# An antibody Fv against a winged helix-turn-helix regulator

The starting design is an antibody Fv that sits against helices and neighbouring loops of a winged helix-turn-helix transcriptional regulator from Bacteroidota.

Target: MGGAIESLTERQVEILELIKENNKIAYREVAQRLEINNSAVQAHFDTLKEKDIIERIGDTRGYWKILKR

Starting design: VH: EVQLVESGGGLVQPKGSLKLSCAASGFTFSDEAMNWVRQAPGKGLEWVARIHAKIEGYVTYYADSVKDRFTISRDDSQSMLYLQMNNLKTEDTAMYYCVRHRFFYWGQGTSVTVSS VL: DIQMTQSPASLSASVGETVTITCRASGNIENRLAWFQQKQGKSPQLLVYNANNLVDGVPSRFSGSGSGTQYSLKINSLQPEDFGSYYCQHYKNTPLTFGGGTKLEIK

Residues are numbered sequentially along each chain, and binder residues are marked VH or VL. All structures, and all verdicts on whether binding rises, falls or holds, are computed rather than measured.

The third VH loop lays R100, H101 and R102 along an acidic helical stripe formed by target E10, E14 and E17, with VH D31 and E32 against nearby target T9. VH E56 pairs with target R11, and VH I55 rests on target A43 and H44. VH Y61 and VL T94 hold target E35, while VL E30 pairs with target R33.

Each variant is compared with the reference, the best design so far, which is initially the starting design.

## VL Y49S

VL Y49, a framework residue, only grazes target E17. What is the expected effect on binding of serine here?

Binding is predicted to improve, and this variant becomes the reference. The serine makes no lasting target contact, while VH H101 shifts its packing from target E14 to R11. These contacts do not clearly explain the gain.

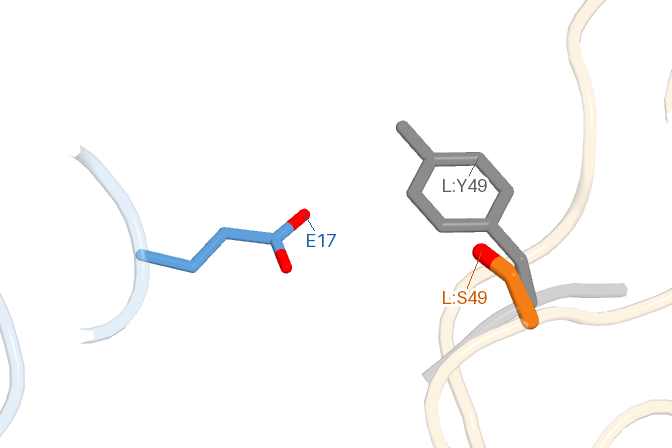
VL Y49S is shown near target E17, with the old side chain gray, the new one orange and the target residue blue. Throughout, dashed lines are the polar contacts of just the one model drawn; the text counts only contacts that most of the models share.

## VH R102L

VH R102 lies against target E10 and E14, hydrogen-bonds to E10 through its backbone and forms a salt bridge with E17. How does a leucine compare?

It probably matches the reference, which stays. Leucine keeps the backbone bond and packing, but the salt bridge goes, as does the bond from VL N50 to target E17. Backbone and bulk seem to matter more here than charge.

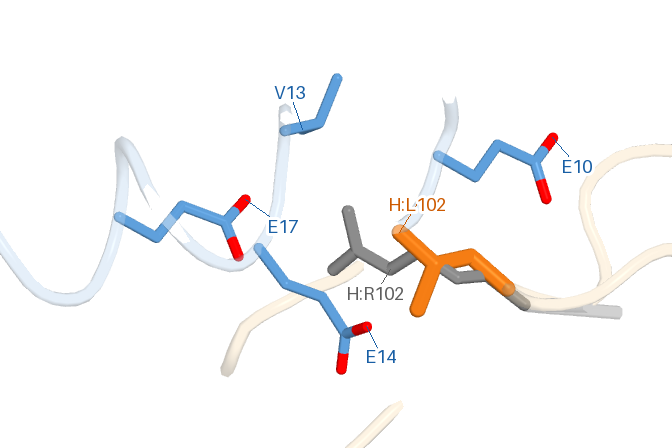
VH R102L is shown with target E10, V13, E14 and E17.

## VH E56V

In the second VH loop, E56 nestles among target R11, I36, A40 and H44, with a salt bridge to R11 and a hydrogen bond to H44. Is a valine variant predicted to gain or lose affinity?

It is expected to lose a great deal, and is dropped. The model cannot place it reliably. A plausible cause is that short, nonpolar valine can supply neither polar interaction.

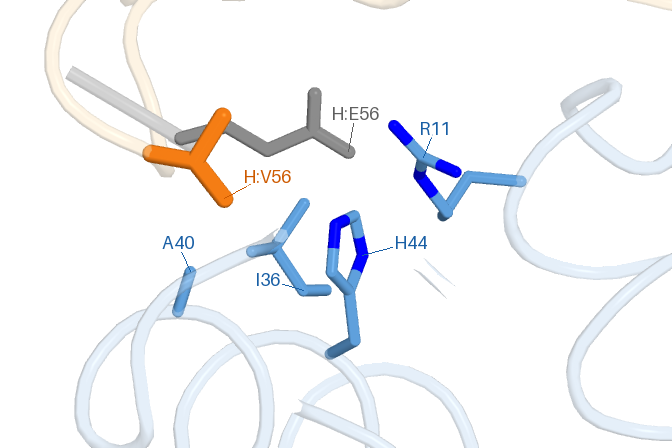
VH E56V is overlaid on the reference pose beside target R11, I36, A40 and H44.

## VH E32L and VH R100I

VH E32, in the first loop, touches target T9 and E10 and hydrogen-bonds to the E10 backbone. VH R100 forms a salt bridge with that same glutamate. Does modelled binding get better or worse with leucine and isoleucine in their places?

Much worse, most likely, so the reference stays. No dependable bound structure emerges. Stripping polar partners from target E10 may be responsible, though the substitutions cannot be judged separately.

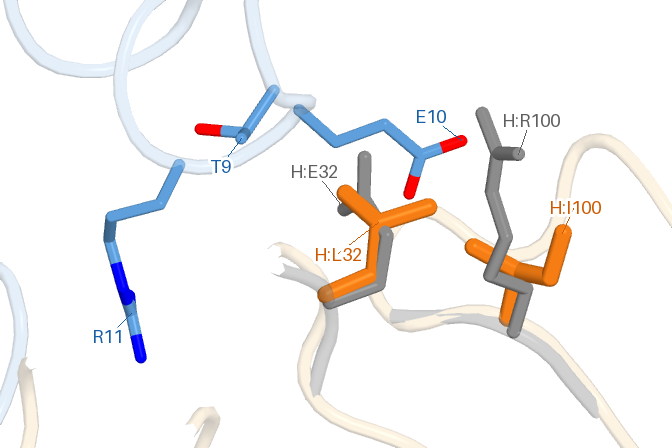
VH E32L and R100I are shown with target T9, E10 and R11.

## VH H101Y

VH H101 leans on target E10 and R11 and hydrogen-bonds to E14. Does tyrosine make the binder stickier?

Yes, it is predicted to be stickier, and this variant becomes the reference. Tyrosine lies across target E10, R11 and E14, hydrogen-bonding to R11 and E14 and, through its backbone, to E10. VH H52 also gains a bond to target R11. The larger ring and its hydroxyl probably span this charged patch better than histidine can.

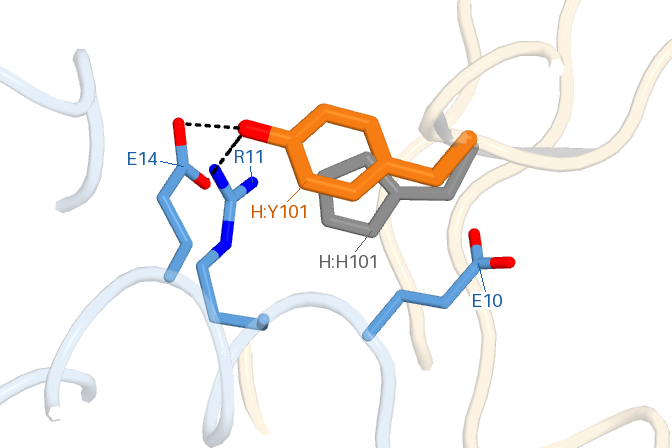
VH H101Y is shown with target E10, R11 and E14.

## VH E56D and VH Y101D

VH E56 links target R11 to the patch around H44, and VH Y101 covers target E10, R11 and E14. True or false: would aspartate at both positions boost computed affinity?

False; predicted affinity goes down, and neither substitution is kept. VH D56 still reaches target I36 and H44 but loses R11. VH D101 forms a salt bridge with target R11 but lacks the ring's packing. Both side chains may be too short, although their separate costs are unknown.

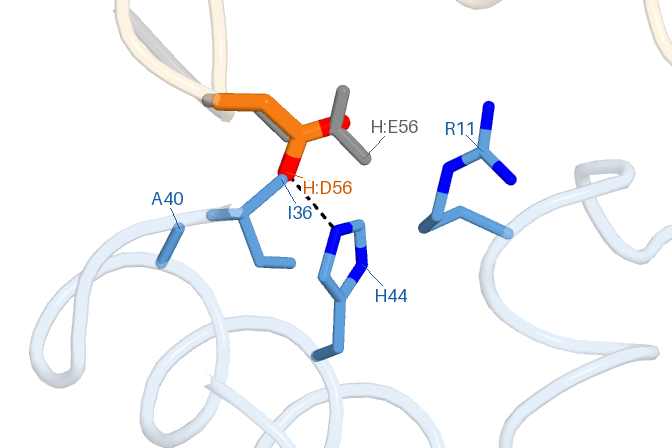
VH E56D is shown with target R11, I36, A40 and H44.

## VL N93K

N93, in the third VL loop, brushes target E35. What outcome is expected with lysine?

Predicted binding is comparable, and the reference is unchanged. Lysine also stays at the fringe of target E35. An opposite charge apparently adds little without a close pairing.

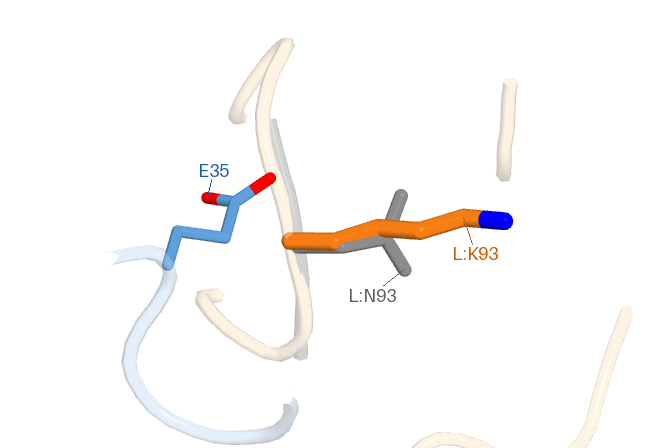
VL N93K is shown with target E35.

## VH H52G and VL S49Y

VH H52, in the second loop, hydrogen-bonds to target R11 and rests on I36. VL S49 has no regular target partner. How does the binder fare with glycine at the former and the original tyrosine at the latter?

It probably outperforms the reference, and both substitutions carry forward. Glycine makes no lasting contact, and VL Y49 again skims target E17. VH Y61 gains packing against target E35, while VH E56 loses its packing against target H44. Removing histidine may let neighbours settle, but the contacts give no clear explanation, and neither substitution can take sole credit.

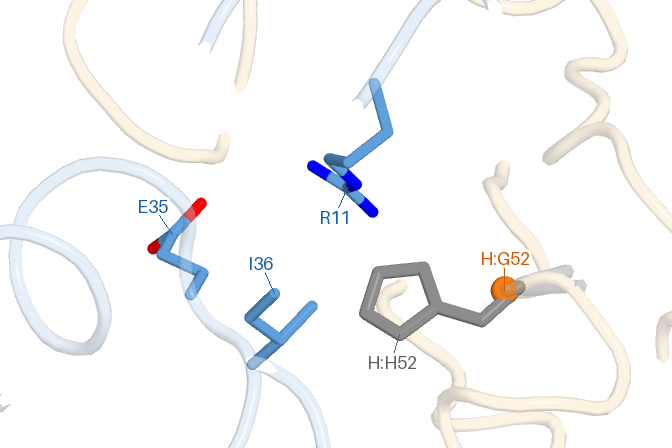
VH H52G is shown with target R11, E35 and I36.

## VH F104L

F104, in the third VH loop, makes only glancing contact with target E10. Is a leucine variant predicted to gain or lose affinity?

Likely neither; affinity is expected to hold, and the reference keeps phenylalanine. Leucine has no persistent target contact, suggesting that this position contributes little directly.

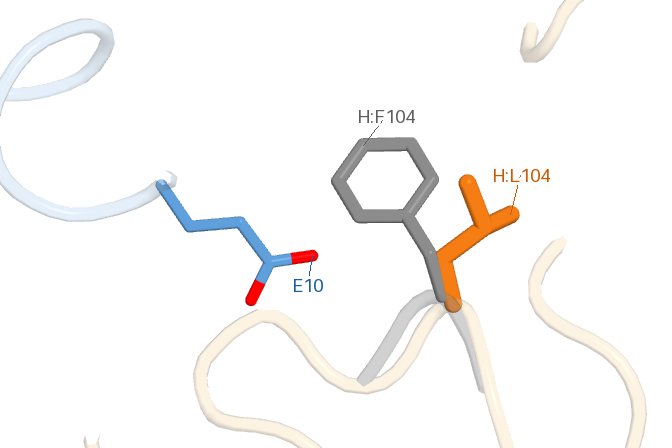
VH F104L is shown with target E10.

## VH I55F and VL E30R

VH I55 sits against target A43 and H44, and E30, in the first VL loop, forms a salt bridge with target R33. Is predicted binding better or worse with phenylalanine and arginine, respectively?

Far worse, most likely, and the pair is set aside. The variant has no trustworthy modelled position. Phenylalanine could crowd the helix, arginine could repel target R33, or both.

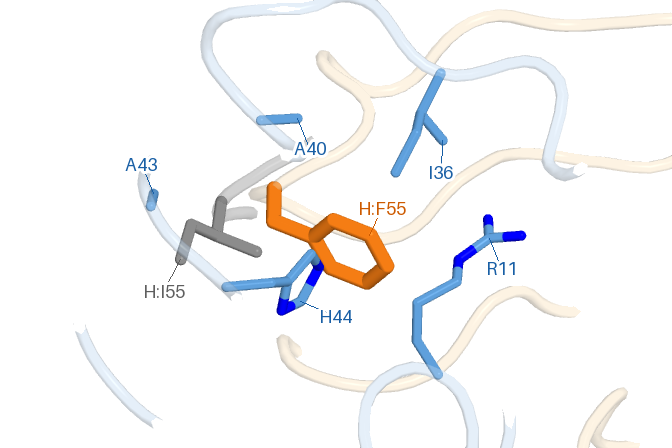
VH I55F is overlaid on the reference pose near target R11, I36, A40, A43 and H44.

## VL E30Q

This substitution removes the charge with which VL E30 pairs with target R33. Does it make the binder stickier?

No, it is predicted to be about equally sticky, and the reference stands. Glutamine only brushes target R33, so the salt bridge appears dispensable. That does not establish whether a positive charge is tolerated here.

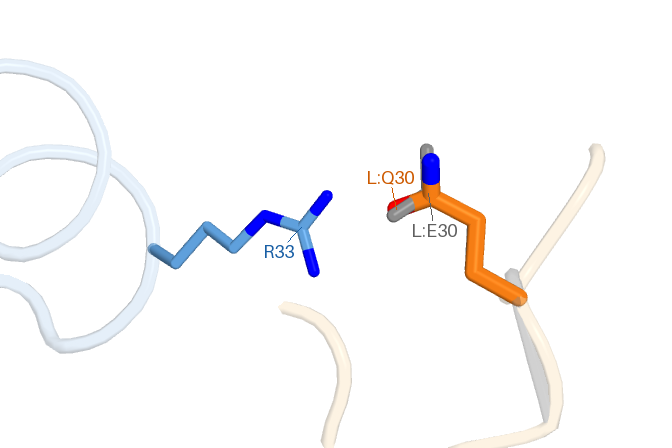
VL E30Q is shown with target R33.

## VH R50Y and VH Y105H

VH R50, in the second loop, forms a salt bridge with target E35 but lies near the like charge of target R11. VH Y105, in the third, grazes target E10. True or false: would tyrosine and histidine, respectively, boost predicted affinity?

False; computed affinity falls sharply, and the variant is dropped. Its placement is uncertain. Losing the salt bridge may outweigh any relief from repulsion, but VH Y105H could also contribute.

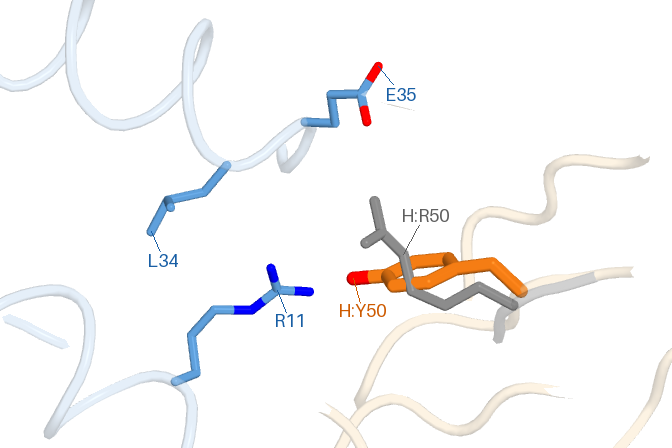
VH R50Y is overlaid on the reference pose beside target R11, L34 and E35.

## VH Y101H

VH Y101 packs against and hydrogen-bonds to target E10, R11 and E14. What is expected from restoring histidine?

Binding is predicted to be severely impaired, so tyrosine stays. No convincing complex emerges, probably because histidine cannot replace the tyrosine's network. This variant differs from the start only by VH H52G, which hints that the glycine depends on having tyrosine at VH 101.

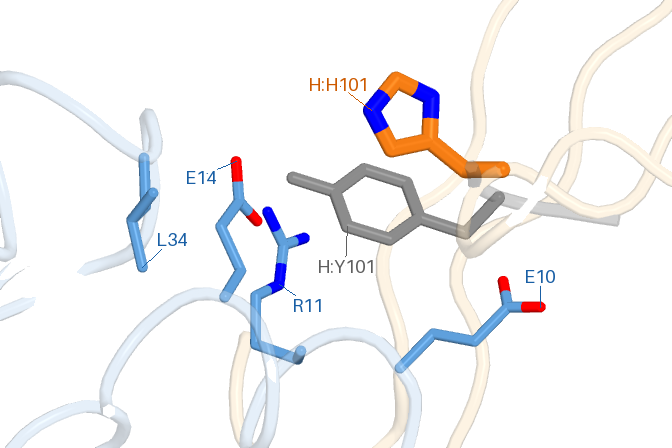
VH Y101H is overlaid on the reference pose with target E10, R11, E14 and L34.

## VH E32Y

VH E32 contacts target T9 and bonds to the backbone of target E10, despite their matching glutamate charges. How does uncharged tyrosine compare?

It probably underperforms the reference by a wide margin and is not kept. Tyrosine still touches target T9 and E10, but the backbone bond disappears, and VH R102 loses its packing against target E14. That hydrogen bond seems worth more than the repulsion costs.

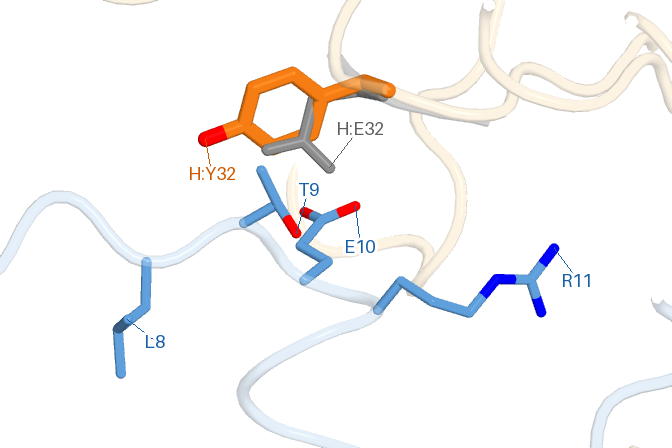
VH E32Y is shown with target L8, T9, E10 and R11.

## VH E32L and VH R102S

VH E32 holds the backbone of target E10, while VH R102 stretches along target E10, E14 and E17. Is a variant with leucine and serine here expected to gain or lose affinity?

It is predicted to lose heavily, leaving the reference in place. Its binding geometry is unresolved. Leucine's side chain cannot hydrogen-bond, and serine offers little bulk, so either could contribute.

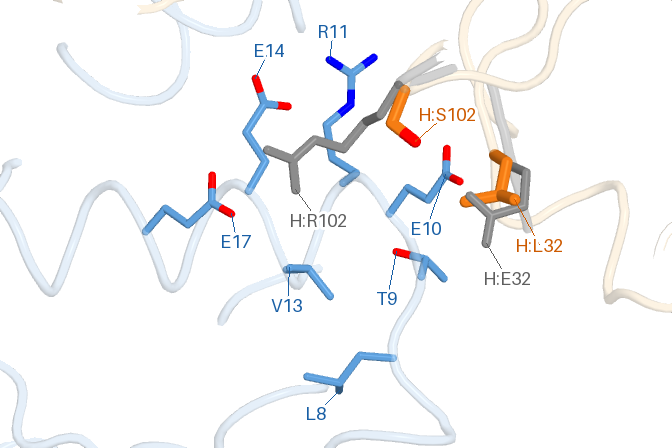
VH E32L and R102S are overlaid on the reference pose near target T9, E10, E14 and E17.

## VH Y101R

VH Y101 spans target R11 and the acidic E10 and E14. Does modelled binding get better or worse with positively charged arginine?

Much worse, most likely, and tyrosine remains. Arginine contacts the same residues, bonds to the target E10 backbone and forms salt bridges with E10 and E14, so the contacts do not explain the loss. Perhaps a flexible cation beside target R11 is a poor replacement for a rigid, neutral ring.

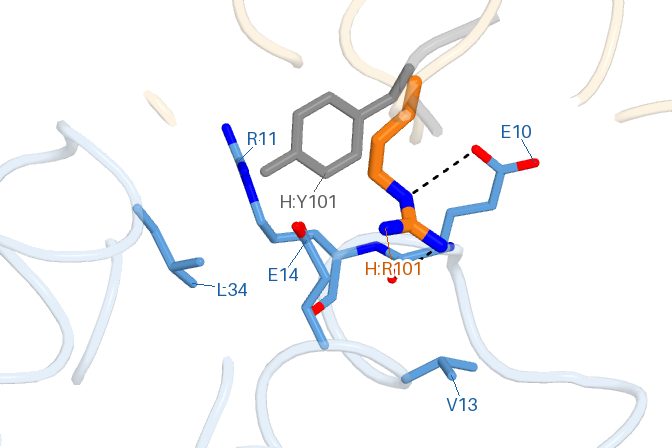
VH Y101R is shown with target E10, R11, V13, E14 and L34.

## VH D31Y and VH E32D

VH D31 and E32 both rest on target T9, and the latter also bonds to the target E10 backbone. Do tyrosine and aspartate, respectively, make the binder stickier?

No, it is predicted to be far less sticky, and neither is adopted. The model finds no reliable arrangement. Aspartate may fall short of the backbone, or tyrosine may crowd target T9.

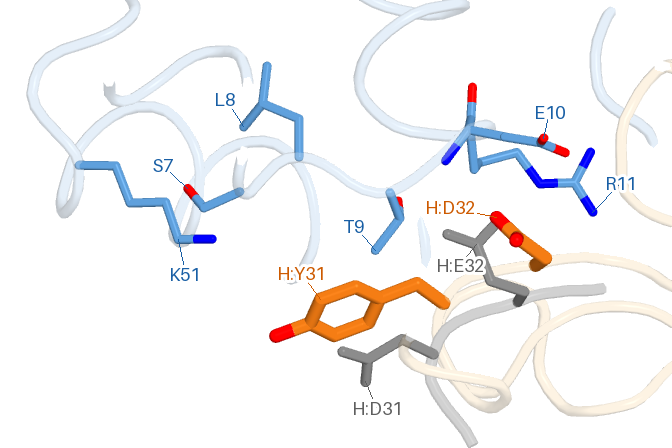
VH D31Y and E32D are overlaid on the reference pose near target S7, L8, T9, E10, R11 and K51.

## The final design

The best design is the reference established by VH H52G and VL S49Y: VH: EVQLVESGGGLVQPKGSLKLSCAASGFTFSDEAMNWVRQAPGKGLEWVARIGAKIEGYVTYYADSVKDRFTISRDDSQSMLYLQMNNLKTEDTAMYYCVRYRFFYWGQGTSVTVSS VL: DIQMTQSPASLSASVGETVTITCRASGNIENRLAWFQQKQGKSPQLLVYNANNLVDGVPSRFSGSGSGTQYSLKINSLQPEDFGSYYCQHYKNTPLTFGGGTKLEIK

Because VL 49 returns to tyrosine, only VH H52G and H101Y distinguish it from the start. It is predicted to bind far better, with a confidently modelled interface.

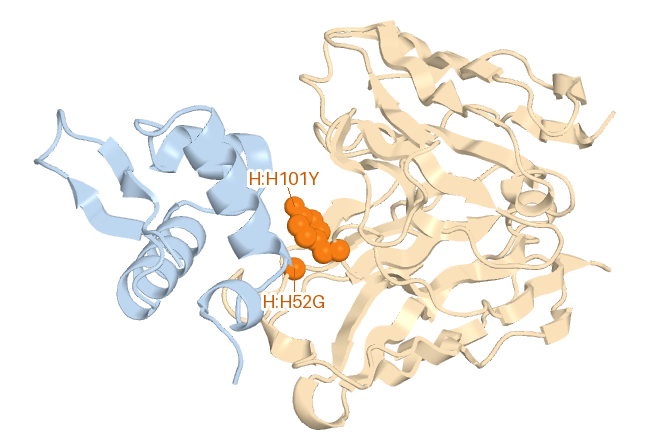
The final complex is shown with the target pale blue, the binder pale orange and the changed residues, VH G52 and Y101, as orange spheres.

## What this target wants from a binder

The predictions favor an interface centred on target E10, R11 and E14. They favor tyrosine at VH 101 to span that patch, glutamate at VH 32 to reach the target E10 backbone, and glutamate at VH 56 to link target R11 and H44. Glycine at VH 52 is favored alongside VH Y101 and VL Y49. VH 102 accepts arginine or leucine, both bulky enough to lie along the helix. VL 30, VL 93 and VH 104 tolerate glutamine, lysine and leucine, respectively.

The predictions disfavor histidine or arginine at VH 101, tyrosine at VH 32 and valine at VH 56. Keeping VH D31, R50, I55, R100 and Y105 is prudent, although the evidence comes only from paired substitutions. Above all, they argue against choosing by charge alone: side-chain reach, packing and well-placed hydrogen bonds appear to count for more than added salt bridges.